The target is a bacterial polymerase nucleotidyl transferase domain-containing protein.

Target sequence: MSKKEIEKILRRNKAILKKYKVSKVGIFGSFATGKTKKKSDVDLLVEFEDVIDLFDFVHLTDEIQKVLKVKVDLSTPDAIKPYIKPMILREVEWIEGL

Starting design, a nanobody: QVQLVESGGGLVQAGGSLTLSCVASGRTDSTKVMGWFRQAPGKEREFVAAILWSIGLTNYADSVKGRFTISRDDAKNTVYLQMNSLKPEETAVYYCAAPKDPSGYRLPSGVDYWGQGTQVTVSS

In silico complex, binder last:
């Protein structure tokens, strides 16, 4: 599965993102750099419009995994360690029109 | 492969505080959520609290909100449950828990790894 296919599937499934009040989603890690090693997880960076709890976060991850049909590693900018955050934010490819 | 070992249980007076610890040895990417359940005498195991390892998001049973706090320490592979304002009806064996599928964290049937349990006794 390619970065372009991931973007296409997420665009077709905007309702999931809206349900969980996701304001931005971006691809980073091996799929963004093209350095996939094996069956790499898809690394997604998300921002939320509002406060979210564990229940909603886990269900969001599960619903995204169902439509992508691959394992997803979902994270937020605030959860990224400060010393690597600038590199991740330069690498991330935010998906427009979501 | 994943082993969960609880500690910190004991006897405490009502209104008192206690901190439980759970060391998760052999933890992998498949154990993304960890939490606590408890089982009082004659009752079924019930959910207490859970935490997402990666970003620290939590969820609590309504009965413990505001009194219990779950946290984790990456360096020690340890999850903590700080219990304040303890009530006698919270006397139970407390179990550390980890589901393989994070969505199963609130139900005993969804948990794949259990600790041995640690007894908490709250005297009136």
């Amino acid at each position: 599965m390619s970065k372009k296919e991931i973007e296409k599937i997420l665009r077709r499934n905007k309702a999931i993102l809206k349900k969980y009040k996701v304001s931005k989603v971006g691809i980073f890690g091996s799929f963004a750099t093209g350095k996939t090693k094996k069956k790499s997880d898809v690394d997604l960076l998300v921002e939320f419009e509002d406060v979210i709890d564990l229940f909603d976060f886990v269900h969001l991850t599960d619903e995204i995994q169902k439509v992508l049909k691959v394992k997803v590693d979902l994270s937020t900018p605030d959860a990224i360690k400060p010393y690597i955050k600038p590199m991740i934010l330069r690498e991330v490819e935010w998906i427009e029109g979501l | 492969q994943v082993q969960l070992v609880e500690s910190g249980g004991g006897l405490v007076q009502a209104g008192g505080s206690l901190t439980l610890s759970c060391v998760a040895s052999g933890r992998t990417d498949s154990t993304k959520v960890m939490g606590w359940f408890r089982q009082a005498p004659g009752k079924e195991r019930e959910f207490v609290a859970a935490i997402l390892w990666s970003i620290g998001l939590t969820n609590y049973a309504d009965s413990v909100k505001g009194r219990f706090t779950i946290s984790r320490d990456d360096a020690k592979n340890t999850v903590y449950l700080q219990m304040n304002s303890l009530k006698p009806e919270e006397t139970a064996v407390y179990y550390c828990a980890a589901p393989k599928d994070p969505s199963g964290y609130r139900l005993p049937s969804g948990v794949d790894y259990w600790g041995q349990g640690t007894q908490v006794t709250v005297s009136s």

Every gain, loss and neutral result below, like every structure, was computed and not measured in a laboratory. Residues are numbered sequentially along each chain.

## Design 1: R106G

This edit to the starting design replaced R106, a CDR3 residue whose long side chain lay against the target's F55, with glycine, which has no side chain.

The design scored level with the starting design, which stayed the running best. G106 made no lasting contact with the target, and the backbone hydrogen bond between the binder's T58 and the target's L54 also disappeared. The arginine's contact with F55 was probably worth little in the prediction.

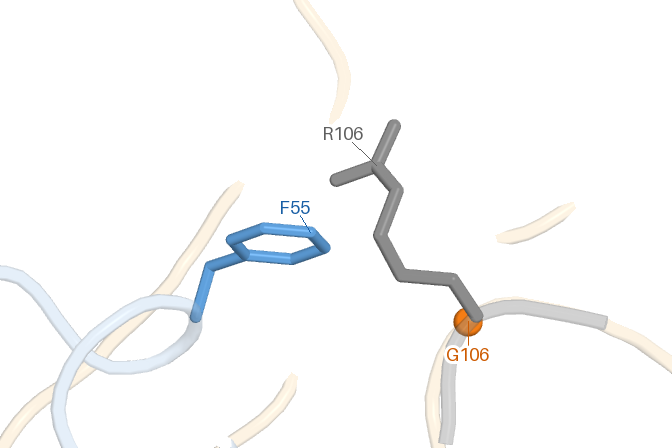
Close-up of R106G, with the old side chain in gray, the new residue in orange and the target's F55 in blue. Throughout, dashed lines are the polar contacts of just the one model drawn; the text counts only contacts that most of the models share.

## Design 2: V33T

V33 sits in CDR1, where it made a hydrophobic contact with the target's L54. The edit put threonine there, similar in size but carrying a hydroxyl.

This was a poorer predicted binder than the starting design, so valine stayed. The model did not place the variant reliably, leaving no new contacts to read. A likely reason is that a polar group suits the greasy surface of L54 less well than valine does.

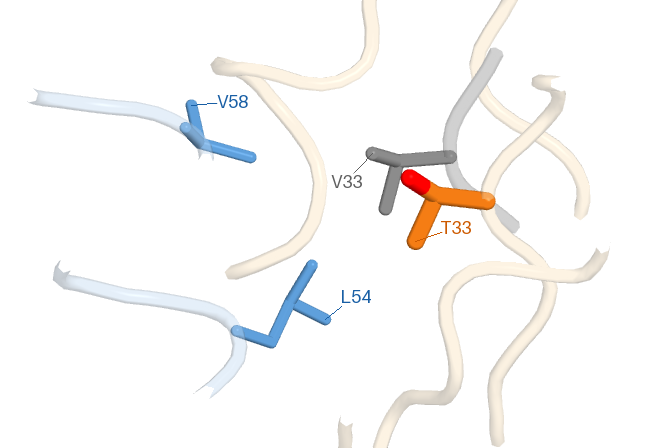
Close-up of V33T beside the target's L54 and V58.

## Design 3: P102Y and Y105H

Both edits fell in CDR3. P102 rested on the target's V58. Y105 lay against L54 and F55, and its side chain also hydrogen-bonded to the backbone of F55.

The pair scored below the starting design and was dropped. No dependable pose came out, and the two effects cannot be separated. Histidine is smaller and more polar than tyrosine, so weaker contact with L54 and F55 may have contributed.

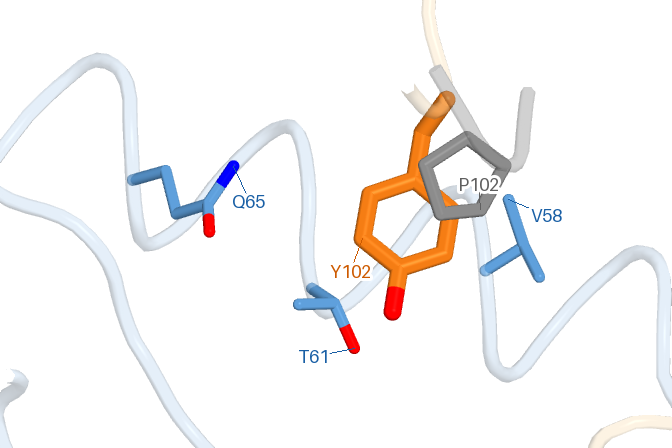
Close-up of P102Y, laid onto the earlier design's pose, with the target's V58, T61 and Q65.

## Design 4: N59F and R106G

N59, in CDR2, touched the target's L54. Here it became phenylalanine, while R106, next to F55, again became glycine.

The result fell far below the starting design, which remained the running best. The variant's position was too uncertain to interpret. Since R106G alone had been close to neutral, N59F is the likelier source of the loss, perhaps because the large aromatic ring did not fit where asparagine had.

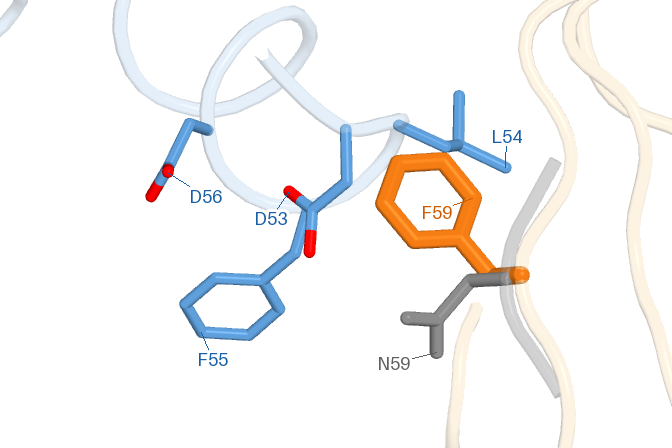
Close-up of N59F, laid onto the earlier design's pose, with the target's D53, L54, F55 and D56.

## Design 5: T58Y and N59I

These neighbors lie in CDR2. T58 formed a backbone-to-backbone hydrogen bond with the target's L54, and N59 touched the same leucine through its side chain. The edits brought in a bulky tyrosine and a greasy isoleucine.

The design was a much poorer predicted binder, and neither edit was kept. Its interface could not be modelled with confidence. The added bulk may have disturbed this stretch, but the pair does not show which edit mattered more.

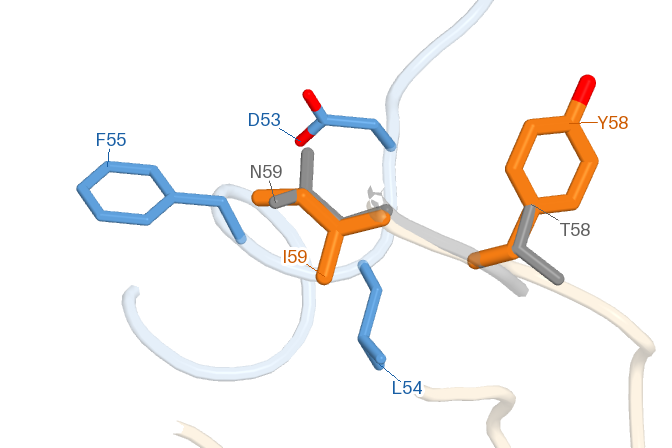
Close-up of T58Y and N59I near the target's D53, L54 and F55.

## Design 6: A50L and I55L

A50, in CDR2, made only marginal contact with the target's L54. I55, in the same loop, sat against F57 and A79. Both became leucine, which enlarged position 50 but only rearranged the carbons at position 55.

Again the score dropped far below that of the starting design, which stayed in place. The new contacts could not be assigned. Extra bulk at position 50 is one plausible cause, though a change of shape at 55 could also have played a part.

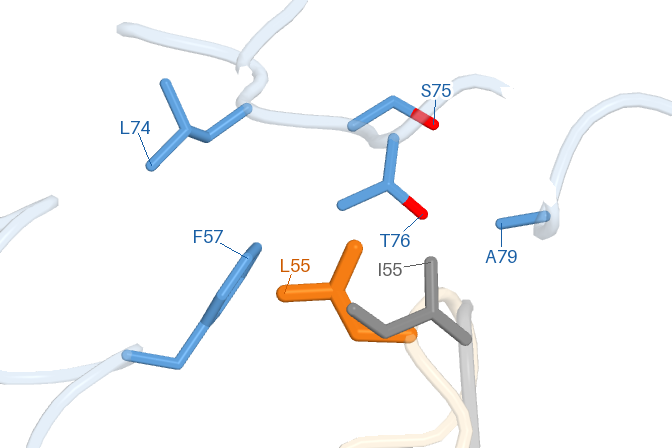
Close-up of I55L, laid onto the earlier design's pose, with the target's F57, L74, S75, T76 and A79.

## Design 7: V33T and I51V

V33T returned, joined by I51V, which trimmed a CDR2 side chain that just reached the target's L54. V33 touched that same leucine.

This design scored below the starting design, and both original residues stayed. The pose was not reliable. V33T had already been unfavorable alone, so it may account for the drop here, again through lost hydrophobic character. Any effect of I51V remains unknown.

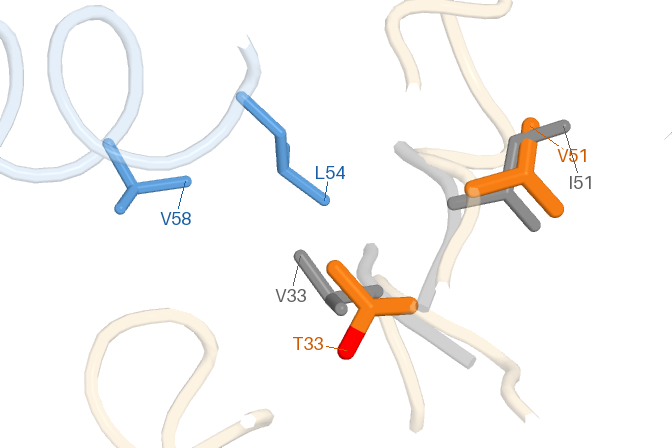
Close-up of V33T and I51V with the target's L54 and V58.

## Design 8: P102N

This edit replaced P102, the CDR3 residue resting on the target's V58, with asparagine, exchanging a rigid ring for a polar amide.

It was a better predicted binder than the starting design and became the running best, carrying P102N forward. N102 still touched V58. Elsewhere, the binder's D29 formed a salt bridge with the target's K71, while the T58 backbone hydrogen bond and the R106 contact with F55 were lost. The new pairing of opposite charges may have helped.

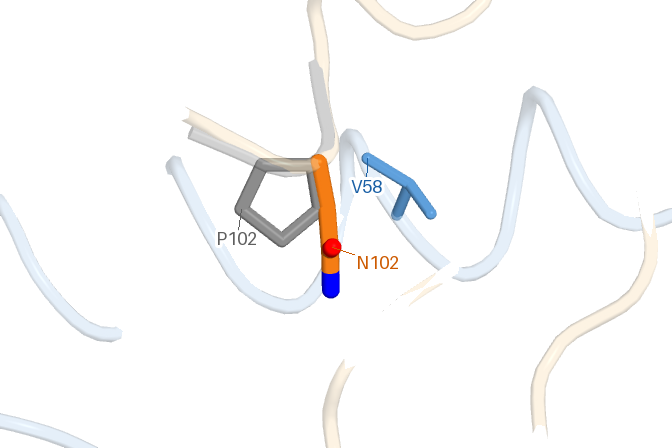
Close-up of P102N at the target's V58.

## Design 9: D29N and L57D

With N102 in place, one edit removed the negative charge of D29, the CDR1 partner of the target's K71. The other put a negative charge at L57, a CDR2 residue lying against L54 and F57.

The design scored far below the running best, and both edits were discarded. No trustworthy pose was available. One edit removed a favorable charge and the other set a charge against hydrophobic residues; either could have hurt, and the pair does not separate them.

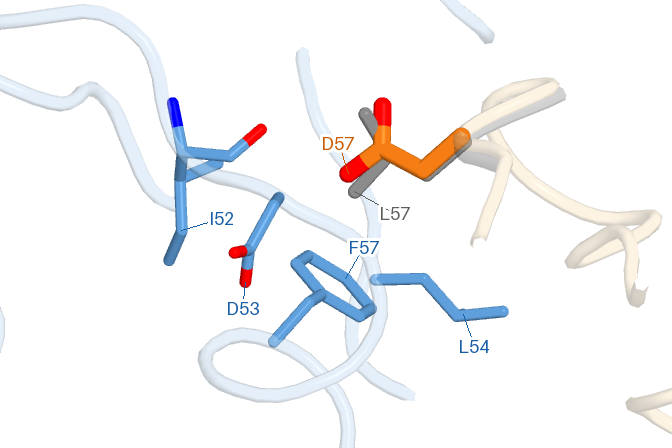
Close-up of L57D, laid onto the earlier design's pose, with the target's I52, D53, L54 and F57.

## Design 10: S103R and Y105W

S103, in CDR3, only grazed the target's V58, H59 and D62; arginine gave it length and positive charge. Y105, which held L54 and F55 and hydrogen-bonded to F55's backbone, became tryptophan.

Together they made a poorer predicted binder, and the running best did not change. R103 formed a salt bridge with D62 but also lay near the like-charged K66. W105 kept its contacts with L54 and F55 without the hydrogen bond, a loss that may have outweighed the new salt bridge.

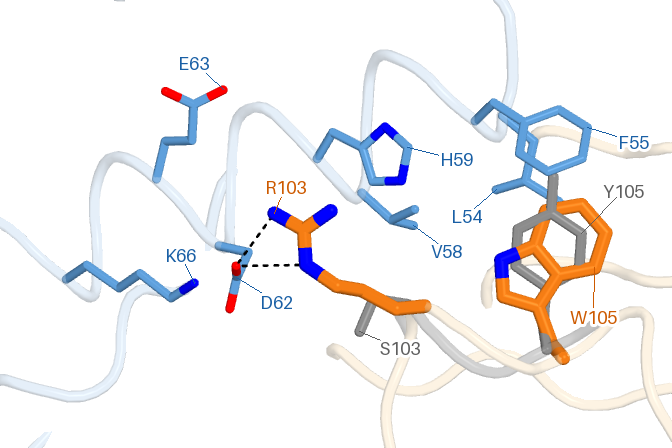
Close-up of S103R and Y105W with the target's L54, F55, V58, H59, D62, E63 and K66.

## Design 11: I55V and S103R

S103R came back, this time with I55V. In the running best, I55 lay against the target's F57, S75 and A79, and S103 still made only glancing contact.

This pair scored above the running best and replaced it, so V55 and R103 joined N102. The smaller V55 kept all three of its neighbors. R103 settled against V58, H59 and D62 and formed a salt bridge with D62, despite the nearby K66. That attraction is a reasonable explanation, though I55V may have contributed too.

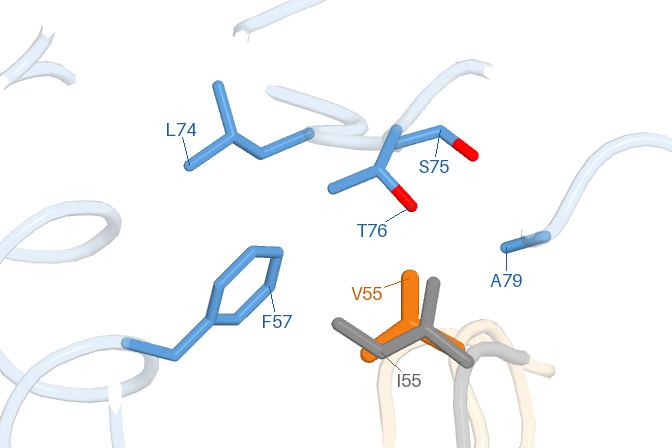
Close-up of I55V with the target's F57, L74, S75, T76 and A79.

## Design 12: N59Y

N59 still touched the target's L54 from CDR2. This edit made it tyrosine, alone, testing a large aromatic that also has a hydroxyl.

The design was a far poorer predicted binder, and asparagine stayed. The variant had no confident placement. The outcome matches that of the design containing N59F, which suggests that a bulky ring is poorly accommodated here.

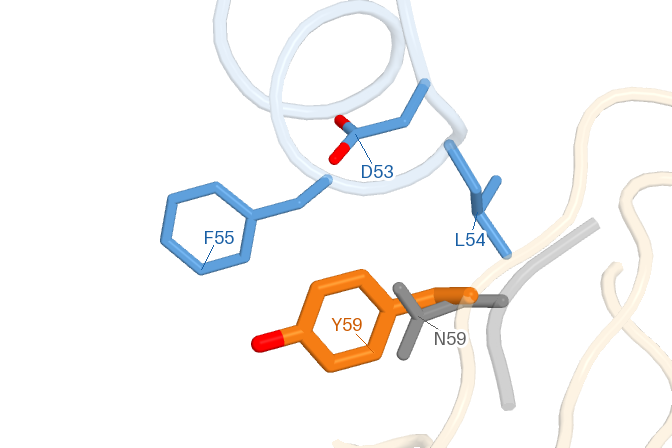
Close-up of N59Y near the target's D53, L54 and F55.

## Design 13: L52F and R103Y

L52, in CDR2, lay against the target's L54 and F57. R103 held D62 through its charge and also touched V58 and H59. The edits changed them to phenylalanine and tyrosine.

The score fell far below the running best, which kept L52 and R103. The contacts could not be resolved. Tyrosine cannot replace arginine's salt bridge with D62, a probable part of the loss, but the larger ring at position 52 may also have been at fault.

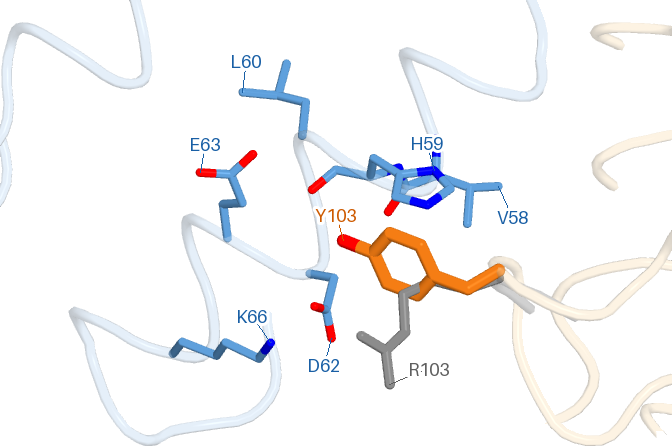
Close-up of R103Y, laid onto the earlier design's pose, with the target's V58, H59, L60, D62, E63 and K66.

## Design 14: N59E and R106K

N59, touching the target's L54, became glutamate. R106, which by now had no lasting contact with the target, became lysine and so kept its positive charge.

The design scored above the running best and took its place, adding E59 and K106. E59 still touched L54, and K106 remained without a steady partner. These contacts do not explain the gain, nor do they show which edit produced it.

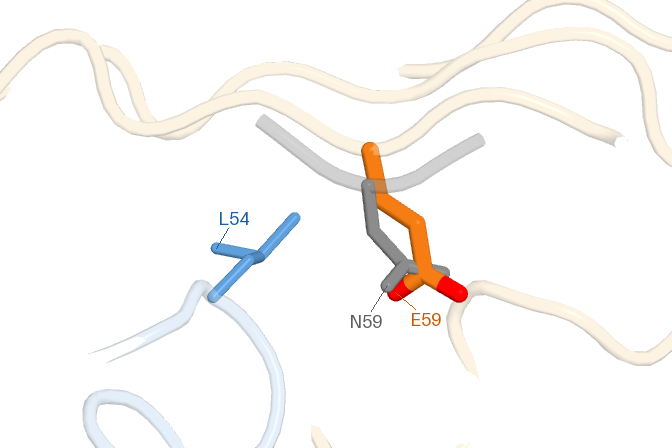
Close-up of N59E at the target's L54.

## Design 15: T31S and Y105V

T31, in CDR1, hydrogen-bonded to the target's K71 and touched D73. Y105 held L54 and F55 and hydrogen-bonded to F55's backbone. Serine and valine, both smaller, took their places.

This was a much poorer predicted binder, and both edits were rejected. S31 lost its target contacts, and V105 kept only F55. E59 and K106 now reached F55, but E59 also came near the like-charged D53, and R103 no longer packed against D62. The loss of tyrosine's ring and hydroxyl probably contributed, alongside the change at 31.

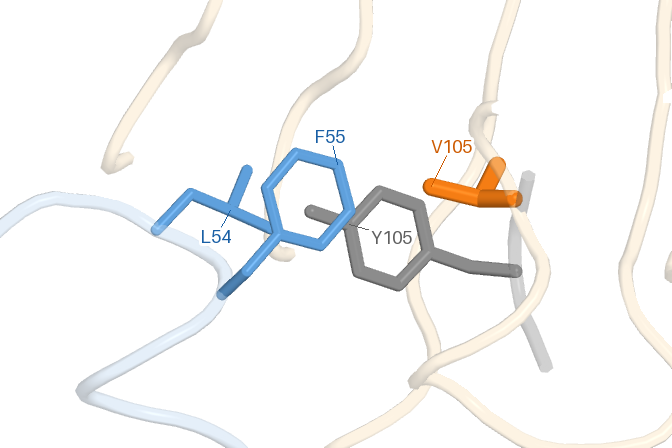
Close-up of Y105V with the target's L54 and F55.

## Design 16: N102T

The last edit changed N102, which rested on the target's V58, to threonine, replacing the amide with a hydroxyl and a methyl group.

It scored far below the running best, so N102 stayed. T102 still touched V58, so that contact does not explain the result. Away from the edit, T31 lost its contacts with K71 and D73, and R103 lost its packing against D62. Those losses fit the lower score, but why this edit caused them is unclear.

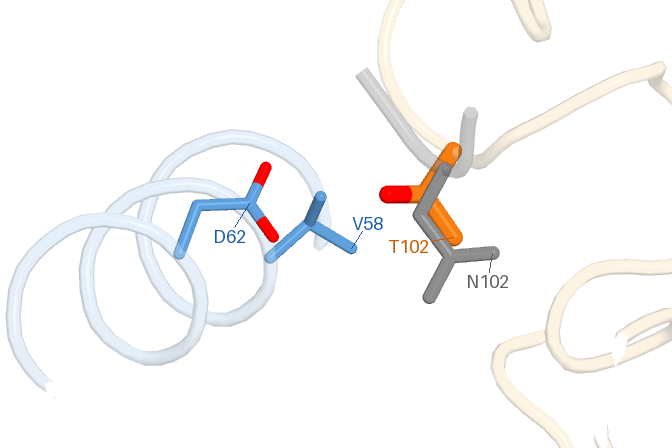
Close-up of N102T with the target's V58 and D62.

## The overall best

The best design was the one that added N59E and R106K. It also carries P102N, I55V and S103R, and it is a far better predicted binder than the starting design.

Final design: QVQLVESGGGLVQAGGSLTLSCVASGRTDSTKVMGWFRQAPGKEREFVAAILWSVGLTEYADSVKGRFTISRDDAKNTVYLQMNSLKPEETAVYYCAAPKDNRGYKLPSGVDYWGQGTQVTVSS

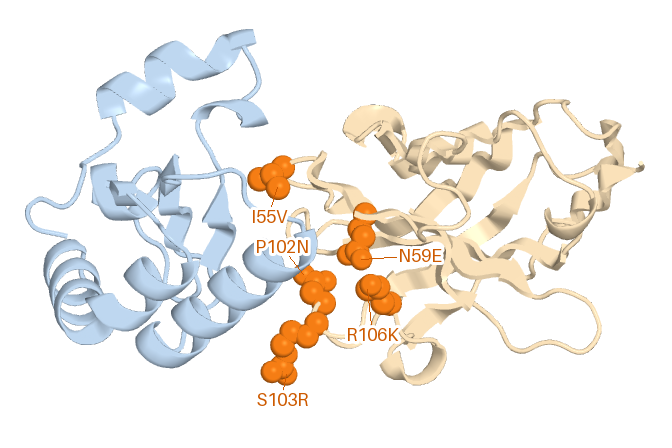
The whole final complex, with the target in pale blue, the binder in pale orange and the side chains that differ from the start as orange spheres.

## What this target wants from a binder

The predictions favor a hydrophobic center flanked by well-placed charges. Around the target's L54 and F57, the binder's V33, L52, V55 and L57 supply compact, greasy side chains. Threonine at 33 was unfavorable both times. Leucine at 55, phenylalanine at 52 and aspartate at 57 all appeared in poor designs, but always with a second edit.

Position 105 favors tyrosine, which combines a ring against L54 and F55 with a hydrogen bond to F55's backbone. Histidine, tryptophan and valine each did worse, though never as lone edits.

At the edges, charge matters. D29 pairs with the target's K71, and R103 pairs with D62. T31 adds a hydrogen bond to K71. The support for R103 is good but not isolated, since it arrived with I55V.

Position 59 is best kept free of large or greasy side chains: tyrosine failed alone, and phenylalanine and isoleucine failed in pairs. Asparagine served, and glutamate appeared in the best design. Position 102 favors asparagine over proline and, by a wide margin, over threonine, for reasons the contacts leave open. Position 106 seems tolerant, so effort is better spent elsewhere.